# An antibody Fv against a HigA antidote protein

Let's begin with the starting design, an antibody Fv, and how it sat on its target, an addiction module antidote protein of the HigA family from Enterobacterales.

The target sequence: MSTEKSEPTTVGEMLNEEFLIPLNISPNELAALMGTSHERIRLIIENGQRLTPEEAMLFSEIFSTDVLFWTRLQKIHDAWASK

The starting heavy and light chains: VH: QVQLVESGGGVVQPGRSLRLSCAASGFTFSDYNMHWVRQAPGKGLEWVALILHDGSRKYYADSVKGRFTISRDNSKNTVYLQVNTLRAEDTALYYCARDSPSGLLGLFGSFDYWGQGTLVTVSS VL: QSVLTQPPSVSAAPGQMVTISCSGSSSNIGAFHVSWYQHLPGTAPKLLIYDNNKRPSGIPDRFSGSKSGTSVTLGITGLQTGDEADYYCGTVDLSRRAGVFGGGTKLTVL

Folding the sequences together gives this model.
Amino acid sequence: MSTEKSEPTTVGEMLNEEFLIPLNISPNELAALMGTSHERIRLIIENGQRLTPEEAMLFSEIFSTDVLFWTRLQKIHDAWASK
Amino acid sequence: QVQLVESGGGVVQPGRSLRLSCAASGFTFSDYNMHWVRQAPGKGLEWVALILHDGSRKYYADSVKGRFTISRDNSKNTVYLQVNTLRAEDTALYYCARDSPSGLLGLFGSFDYWGQGTLVTVSS
Amino acid sequence: QSVLTQPPSVSAAPGQMVTISCSGSSSNIGAFHVSWYQHLPGTAPKLLIYDNNKRPSGIPDRFSGSKSGTSVTLGITGLQTGDEADYYCGTVDLSRRAGVFGGGTKLTVL
Repeated sequence: MSTEKSEPTTVGEMLNEEFLIPLNISPNELAALMGTSHERIRLIIENGQRLTPEEAMLFSEIFSTDVLFWTRLQKIHDAWASK
Repeated sequence: QVQLVESGGGVVQPGRSLRLSCAASGFTFSDYNMHWVRQAPGKGLEWVALILHDGSRKYYADSVKGRFTISRDNSKNTVYLQVNTLRAEDTALYYCARDSPSGLLGLFGSFDYWGQGTLVTVSS
Repeated sequence: QSVLTQPPSVSAAPGQMVTISCSGSSSNIGAFHVSWYQHLPGTAPKLLIYDNNKRPSGIPDRFSGSKSGTSVTLGITGLQTGDEADYYCGTVDLSRRAGVFGGGTKLTVL
């Protein structure tokens, strides 16, 4: 049972809307920096797939965010979705 | 020993242009992103511009977009700031700073070495 | 009118401790690592703290940094007269797509 009325921001939404677009970084460029496929980035952004712990750490290194920024965002969404 | 030496400052009239230079030594210049930071008289530090190690990306403060251009020549270990259409509010000591890479992209690391600055005075 | 807010000045006696606060928002301190710089007028700024709480080589451990939410704090213990300087916090702000600094804090050691 959940008392929350709205879906929290996904990691993919935060990544695309608050990092990639404002910094003018393409998904292909991000995939290269991570050593992963363009398809994996697409799944995160478009399909709202969850990050692995390694991917969350890579994001923090790439974007110079706090190490827990991405995991915390994901945990908030996970808690909402489990209801 | 890491050194950054800025030059090219001077006294200029509003609307004129200057080219600032920062000569780097003591490190592999082409591995590092570089920044310009300025300080107006009696004011705090203001970030101005960033250029990535390979020159592929450049970022500017809103206050200077469209008027300033950052560039680099890795064969000469030099970063440049072309400052056009100068205004009175551009009067400042301009520092060159090295970005110590803390992320793989290197956009937003820390400034571990700074030059002594070059003074730009815009006076009518 | 700095994006990051610092007190304009702080003071304490030699040997004592002082803290300098720096407040921001979710678009800067809340998302990104923060650095601290010491600036003695007439000299180049000097990096004191990076990645919120790490010290570069050569910075004594009496300088410390911490982060809570959208604020960071620089701590200085065992104050010395040579610590009189301006201190700046710095990070990036995503909404501005720019580096940002606090307005600076003048430390006086009396």

Numbering runs sequentially along each chain, and residues marked heavy or light belong to the binder. Every structure and every change in binding you will hear about was computed, not measured.

The heavy chain covered one side of the site. In CDR-H2, heavy R57 formed a salt bridge with target E29 and a hydrogen bond to the target N24 backbone, while heavy Y59 held target L23. In CDR-H3, heavy L105 rested on target I25, L33 and I62.

The light chain followed the target loop from S64 to D66, using light A31, F32 and H33 of CDR-L1. Light N52 and K67 also met target D66, and light L94 and R97 lay against the target helix spanning E18 to L23.

Each mutant was built on the best design so far, which I'll call the template, and compared with it.

## Heavy P101K

Heavy P101K was predicted to strengthen binding to the target. The proline, in CDR-H3, had made no lasting contact. Lysine hydrogen-bonded to target S64 and to the backbone of target E61, so its long, amine-tipped side chain probably helped by reaching polar groups that proline could not. This mutant became the template.

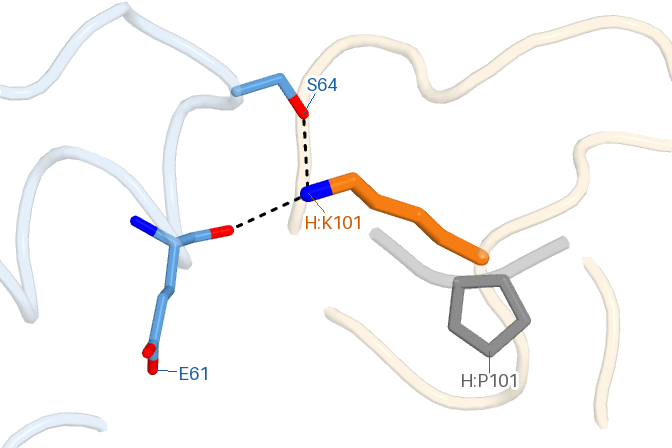
Heavy P101K beside target E61 and S64, with the old side chain in gray, the new one in orange and target residues in blue. Here and below, any dashes link polar atoms that lie close in one sampled model; the text goes by what most predictions agree on, which may be fewer bonds.

## Heavy K101Y + light N52L

At a glance, heavy K101Y + light N52L seemed to hurt predicted binding. Tyrosine lay against target S64 but made none of lysine's hydrogen bonds. In CDR-L2, leucine gave up the asparagine's hydrogen bond to target D66 and found nothing in return. Either loss could have mattered, and since they came together we can't divide the blame. The template stayed.

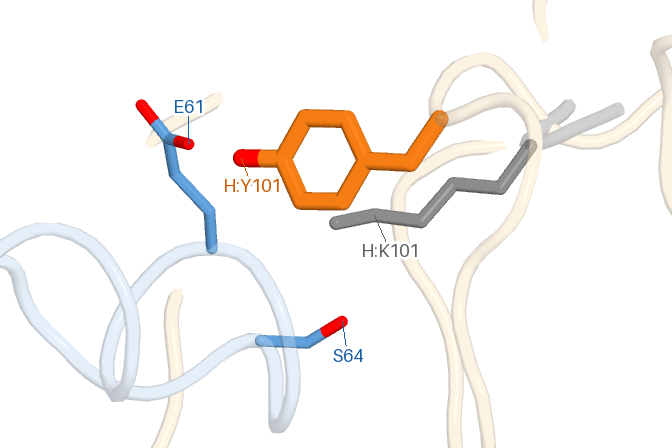
Heavy K101Y with target E61 and S64.

## Heavy L107F

With heavy L107F, the binder was expected to hold the target about as before. This CDR-H3 leucine had packed against target F63. Phenylalanine sat on target L23 and I25 instead, and its backbone hydrogen-bonded to target I62 and S64. Those new contacts brought no clear gain, and leucine was kept.

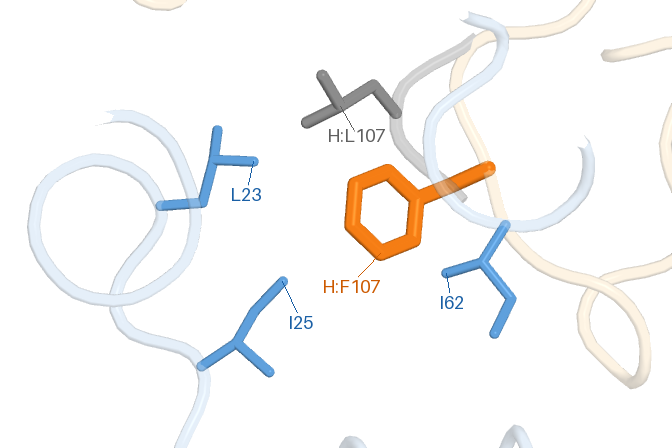
Heavy L107F with target L23, I25 and I62, the old binder overlaid on the new pose.

## Heavy L104I + light H33R

Heavy L104I + light H33R greatly strengthened binding in the prediction. Heavy L104 had had no regular partner, whereas isoleucine settled against target L33.

Now look at the light chain. Light H33 had lain on target T65 and D66, with a backbone-to-backbone hydrogen bond to target S64. Arginine kept that bond, packed against target S64 and T65, and stretched to the neighbouring helix. There it formed a salt bridge with target E61 and hydrogen-bonded to both the side chain and backbone of target S60. Light R97 also picked up a bond to the target P22 backbone.

A guanidinium group suits a patch rich in oxygens, though this mutant alone couldn't tell us which mutation mattered more. Both went into the template.

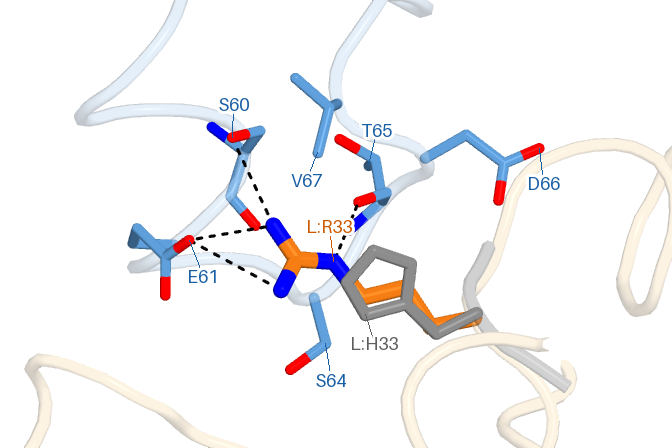
Light H33R among target S60, E61, S64, T65, D66 and V67.

## Light F32I

On a quick look, light F32I seemed neutral for computed binding. Phenylalanine had packed against target F19 and T65. Isoleucine did the same and also touched target S64, while light R33 lost a hydrogen bond to target S60. Apparently a nonpolar side chain could serve here without being aromatic. The template kept phenylalanine.

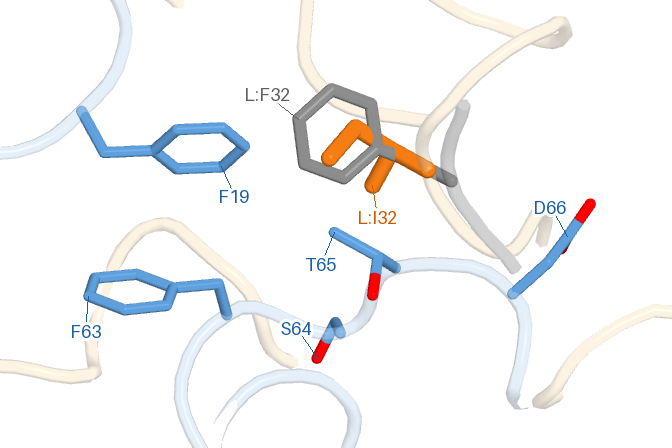
Light F32I near target F19, F63, S64, T65 and D66.

## Heavy G106E

With heavy G106E, the modelled binder held the target less tightly. This CDR-H3 glycine had only grazed target E61 and I62. Glutamate gained a hydrogen bond to target S64, but heavy K101 lost its bond to the target E61 backbone, and light R33 lost one to target S60. Adding bulk and negative charge near a target glutamate may have unsettled that network. Glycine stayed.

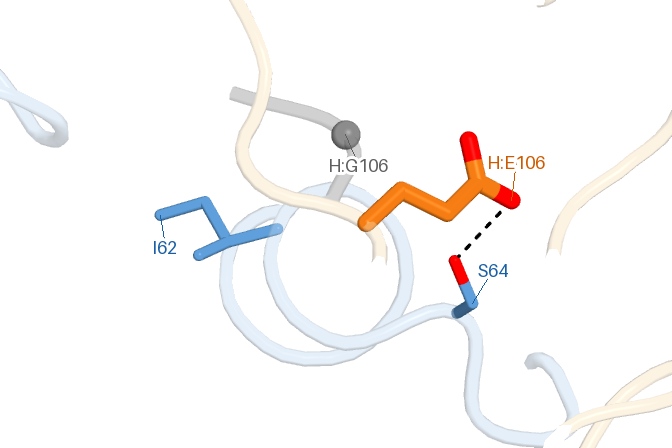
Heavy G106E with target I62 and S64, the old binder superimposed on the new pose.

## Light R33N

Light R33N was predicted to weaken binding sharply. Of everything arginine had done along target S60 to T65, only the backbone-to-backbone bond with target S64 survived. Light K67 also stopped packing against target D66. Asparagine is polar, but it is short and uncharged, and it probably could not span the gap to target S60 and E61. The template was unchanged.

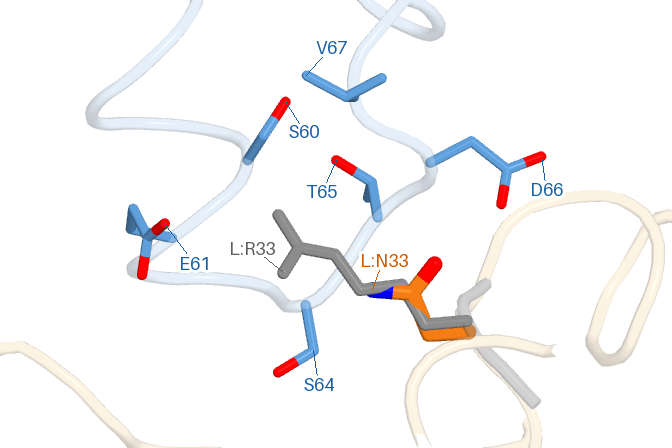
Light R33N alongside target S60, E61, S64, T65, D66 and V67.

## Heavy K101L

Heavy K101L appeared to hurt binding in the model. In the template, the lysine by now had a salt bridge to target E61 as well as its hydrogen bonds. Leucine, which can form neither with its side chain, merely brushed target S64.

The damage spread, too. Light R33 lost its salt bridge to target E61 and its bond to the target S60 backbone, and light R97 lost its bond to target P22. I would infer that the lysine helped organize its surroundings, and it was retained.

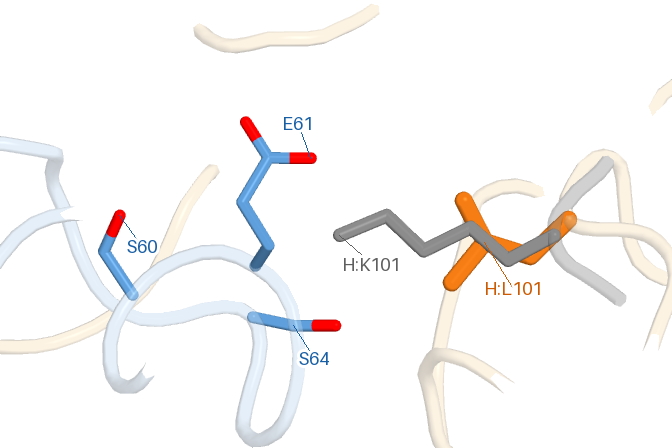
Heavy K101L facing target S60, E61 and S64.

## Heavy K101R

With heavy K101R, the binder was expected to grip the target less well. Yet arginine reproduced lysine's salt bridge to target E61 and its hydrogen bonds to target E61 and S64, and it packed against that glutamate besides. The contacts don't explain the result. Positive charge alone was evidently not enough here, and lysine remained in the template.

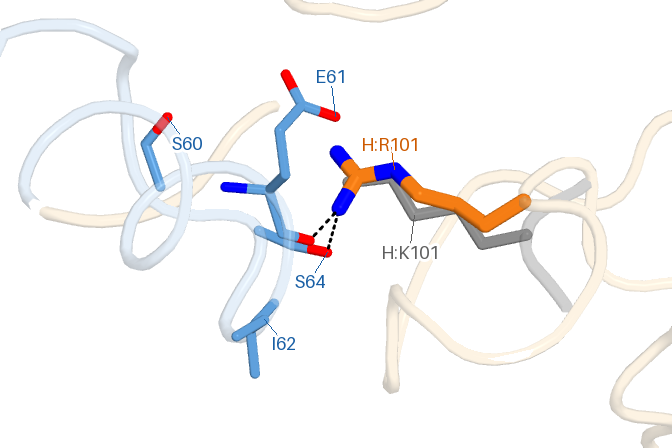
Heavy K101R with target S60, E61, I62 and S64.

## Heavy R57K

Heavy R57K strengthened the computed binding. Both residues hydrogen-bonded to the target N24 backbone, packed against target I25 and formed a salt bridge with target E29. Elsewhere, light R97 lost its bond to the target P22 backbone. The slimmer lysine may have fitted more comfortably, but nothing in these contacts accounts for the gain. This mutant became the template.

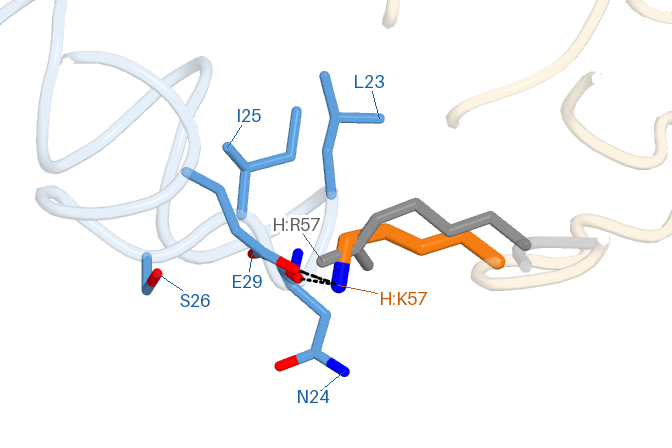
Heavy R57K beside target L23, N24, I25, S26 and E29.

## Heavy K57W

Taken at a glance, heavy K57W seemed to hurt predicted binding badly. Tryptophan packed against target L23 and N24 and hydrogen-bonded to the target L23 backbone, and heavy I104 regained contact with target L33. But lysine's interactions with the target N24 backbone, I25 and E29 were gone. Both basic residues had paired with that glutamate, so losing the salt bridge was a likely part of the cost. Lysine stayed.

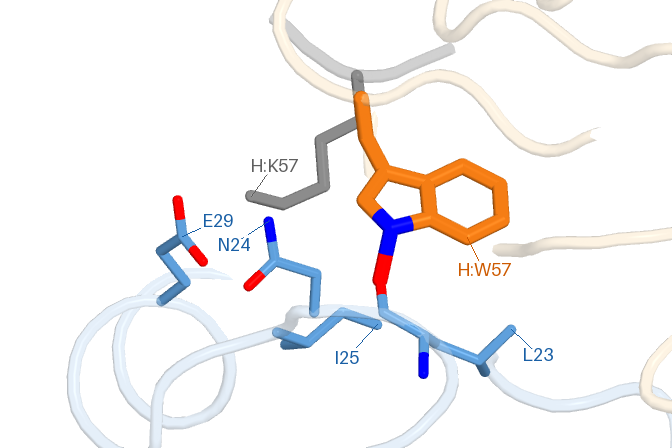
Heavy K57W with target L23, N24, I25 and E29.

## Light A98S

With light A98S, the binder was predicted to hold the target much as before. Neither alanine nor serine at this CDR-L3 position made a persistent contact, so the added hydroxyl had no target partner. The mutation was not carried forward.

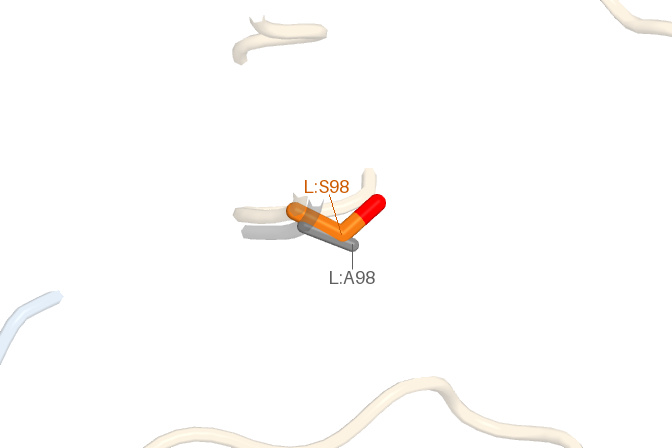
Light A98S, with no target residue near enough to draw.

## Heavy L105M

Heavy L105M left modelled binding essentially as it was. Leucine had packed against target I25 and L33, whereas methionine only skimmed target E61 and I62. Heavy K101 also lost its hydrogen bond to target S64. You might have expected a penalty, and the contacts don't tell us why there was none. The template kept leucine.

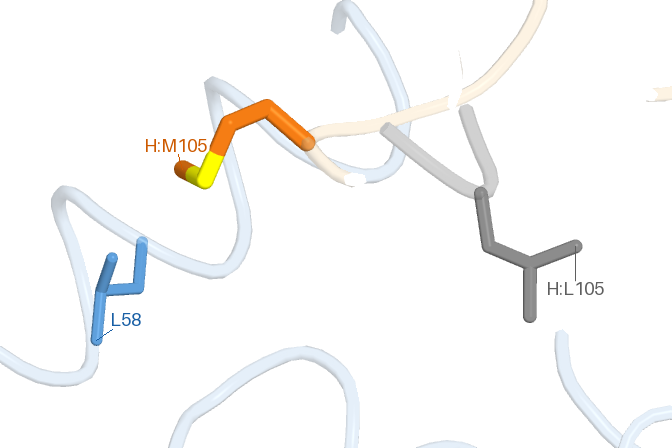
Heavy L105M with target L58, the old binder laid over the new pose.

## Light R33H

Light R33H, which restored the starting residue, seemed to hurt computed binding. Histidine returned to target T65 and D66 and kept the backbone bonds to target S64 and T65, but it did not reach target S60 or E61. Heavy K101 lost its salt bridge to target E61 as well.

Because heavy I104 was still present, this mutant showed that the arginine contributed in its own right, probably through its reach and charge. Arginine stayed in the template.

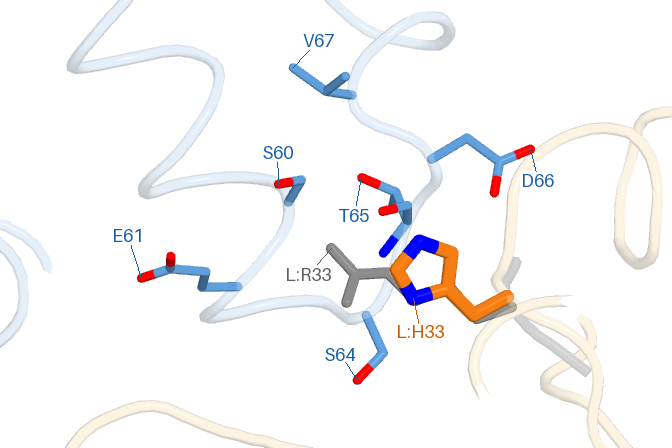
Light R33H next to target S60, E61, S64, T65, D66 and V67.

## Heavy L107F + heavy F108W

With heavy L107F + heavy F108W, predicted affinity stayed about the same. At heavy 107, packing shifted from target L23 to I25, and a backbone bond to target I62 appeared. Both positions hydrogen-bonded to target S64 through their backbones before and after, which may be why larger side chains made so little difference. Neither mutation was kept.

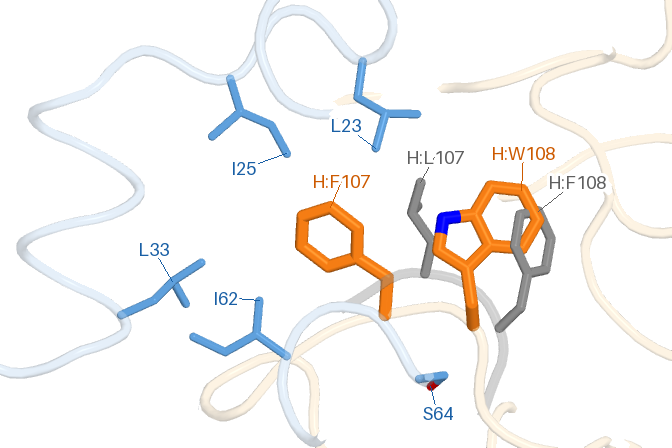
Heavy L107F + heavy F108W with target L23, I25, L33, I62 and S64.

## Heavy L105V

Heavy L105V was computed to leave binding about where it stood. Like methionine, valine gave up the packing against target I25 and L33 and only grazed target E61 and I62, and heavy K101 again lost its bond to target S64. Together, these mutants suggested that leucine's particular fit was dispensable. The template did not change.

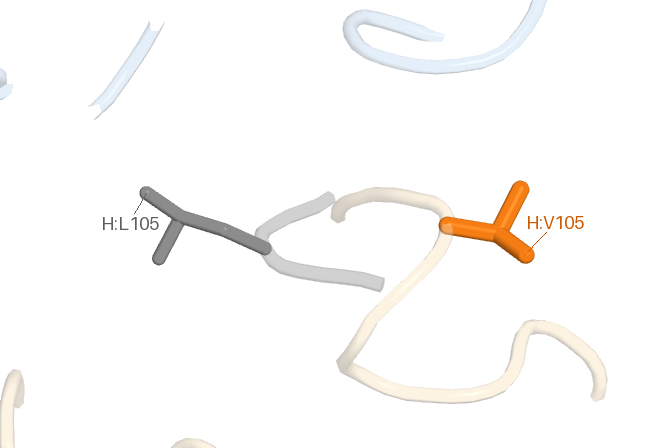
Heavy L105V, with the old binder overlaid on the new pose and no target residue close enough to show.

## The final design and what the target wants

The best design carried heavy R57K + heavy P101K + heavy L104I + light H33R. It was predicted to bind far better than the start, and its modelled interface was a confident one.

Its heavy and light chains: VH: QVQLVESGGGVVQPGRSLRLSCAASGFTFSDYNMHWVRQAPGKGLEWVALILHDGSKKYYADSVKGRFTISRDNSKNTVYLQVNTLRAEDTALYYCARDSKSGILGLFGSFDYWGQGTLVTVSS VL: QSVLTQPPSVSAAPGQMVTISCSGSSSNIGAFRVSWYQHLPGTAPKLLIYDNNKRPSGIPDRFSGSKSGTSVTLGITGLQTGDEADYYCGTVDLSRRAGVFGGGTKLTVL

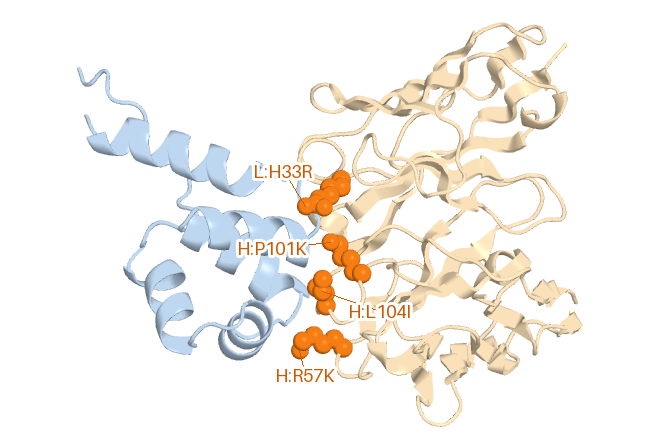
The whole final complex, with the target in pale blue, the binder in pale orange and the side chains that differ from the start as orange spheres.

So what should you take away? The predictions favored long, positively charged side chains facing the target's glutamates. Light R33 and heavy K101 converged on target E61 and the nearby serines, while heavy K57 paired with target E29. The particular residue mattered: arginine did best of those tried at light 33, but lysine beat arginine at both heavy positions.

Around those anchors, the model held the target's S64 to D66 loop through backbone hydrogen bonds from light A31, light R33, heavy L107 and heavy F108, with light N52 and K67 meeting target D66. Nonpolar residues covered target F19, L23, I25, L33 and I62. Light 32 and heavy 105, 107 and 108 tolerated the other nonpolar residues tried, without improving. Heavy I104 ended up against target I62, but its own contribution was never isolated.

Finally, the predictions argued against shorter or uncharged replacements at the charged anchors, above all asparagine at light 33 and tryptophan at heavy 57. They also favored keeping glycine at heavy 106 over bringing a glutamate close to target E61.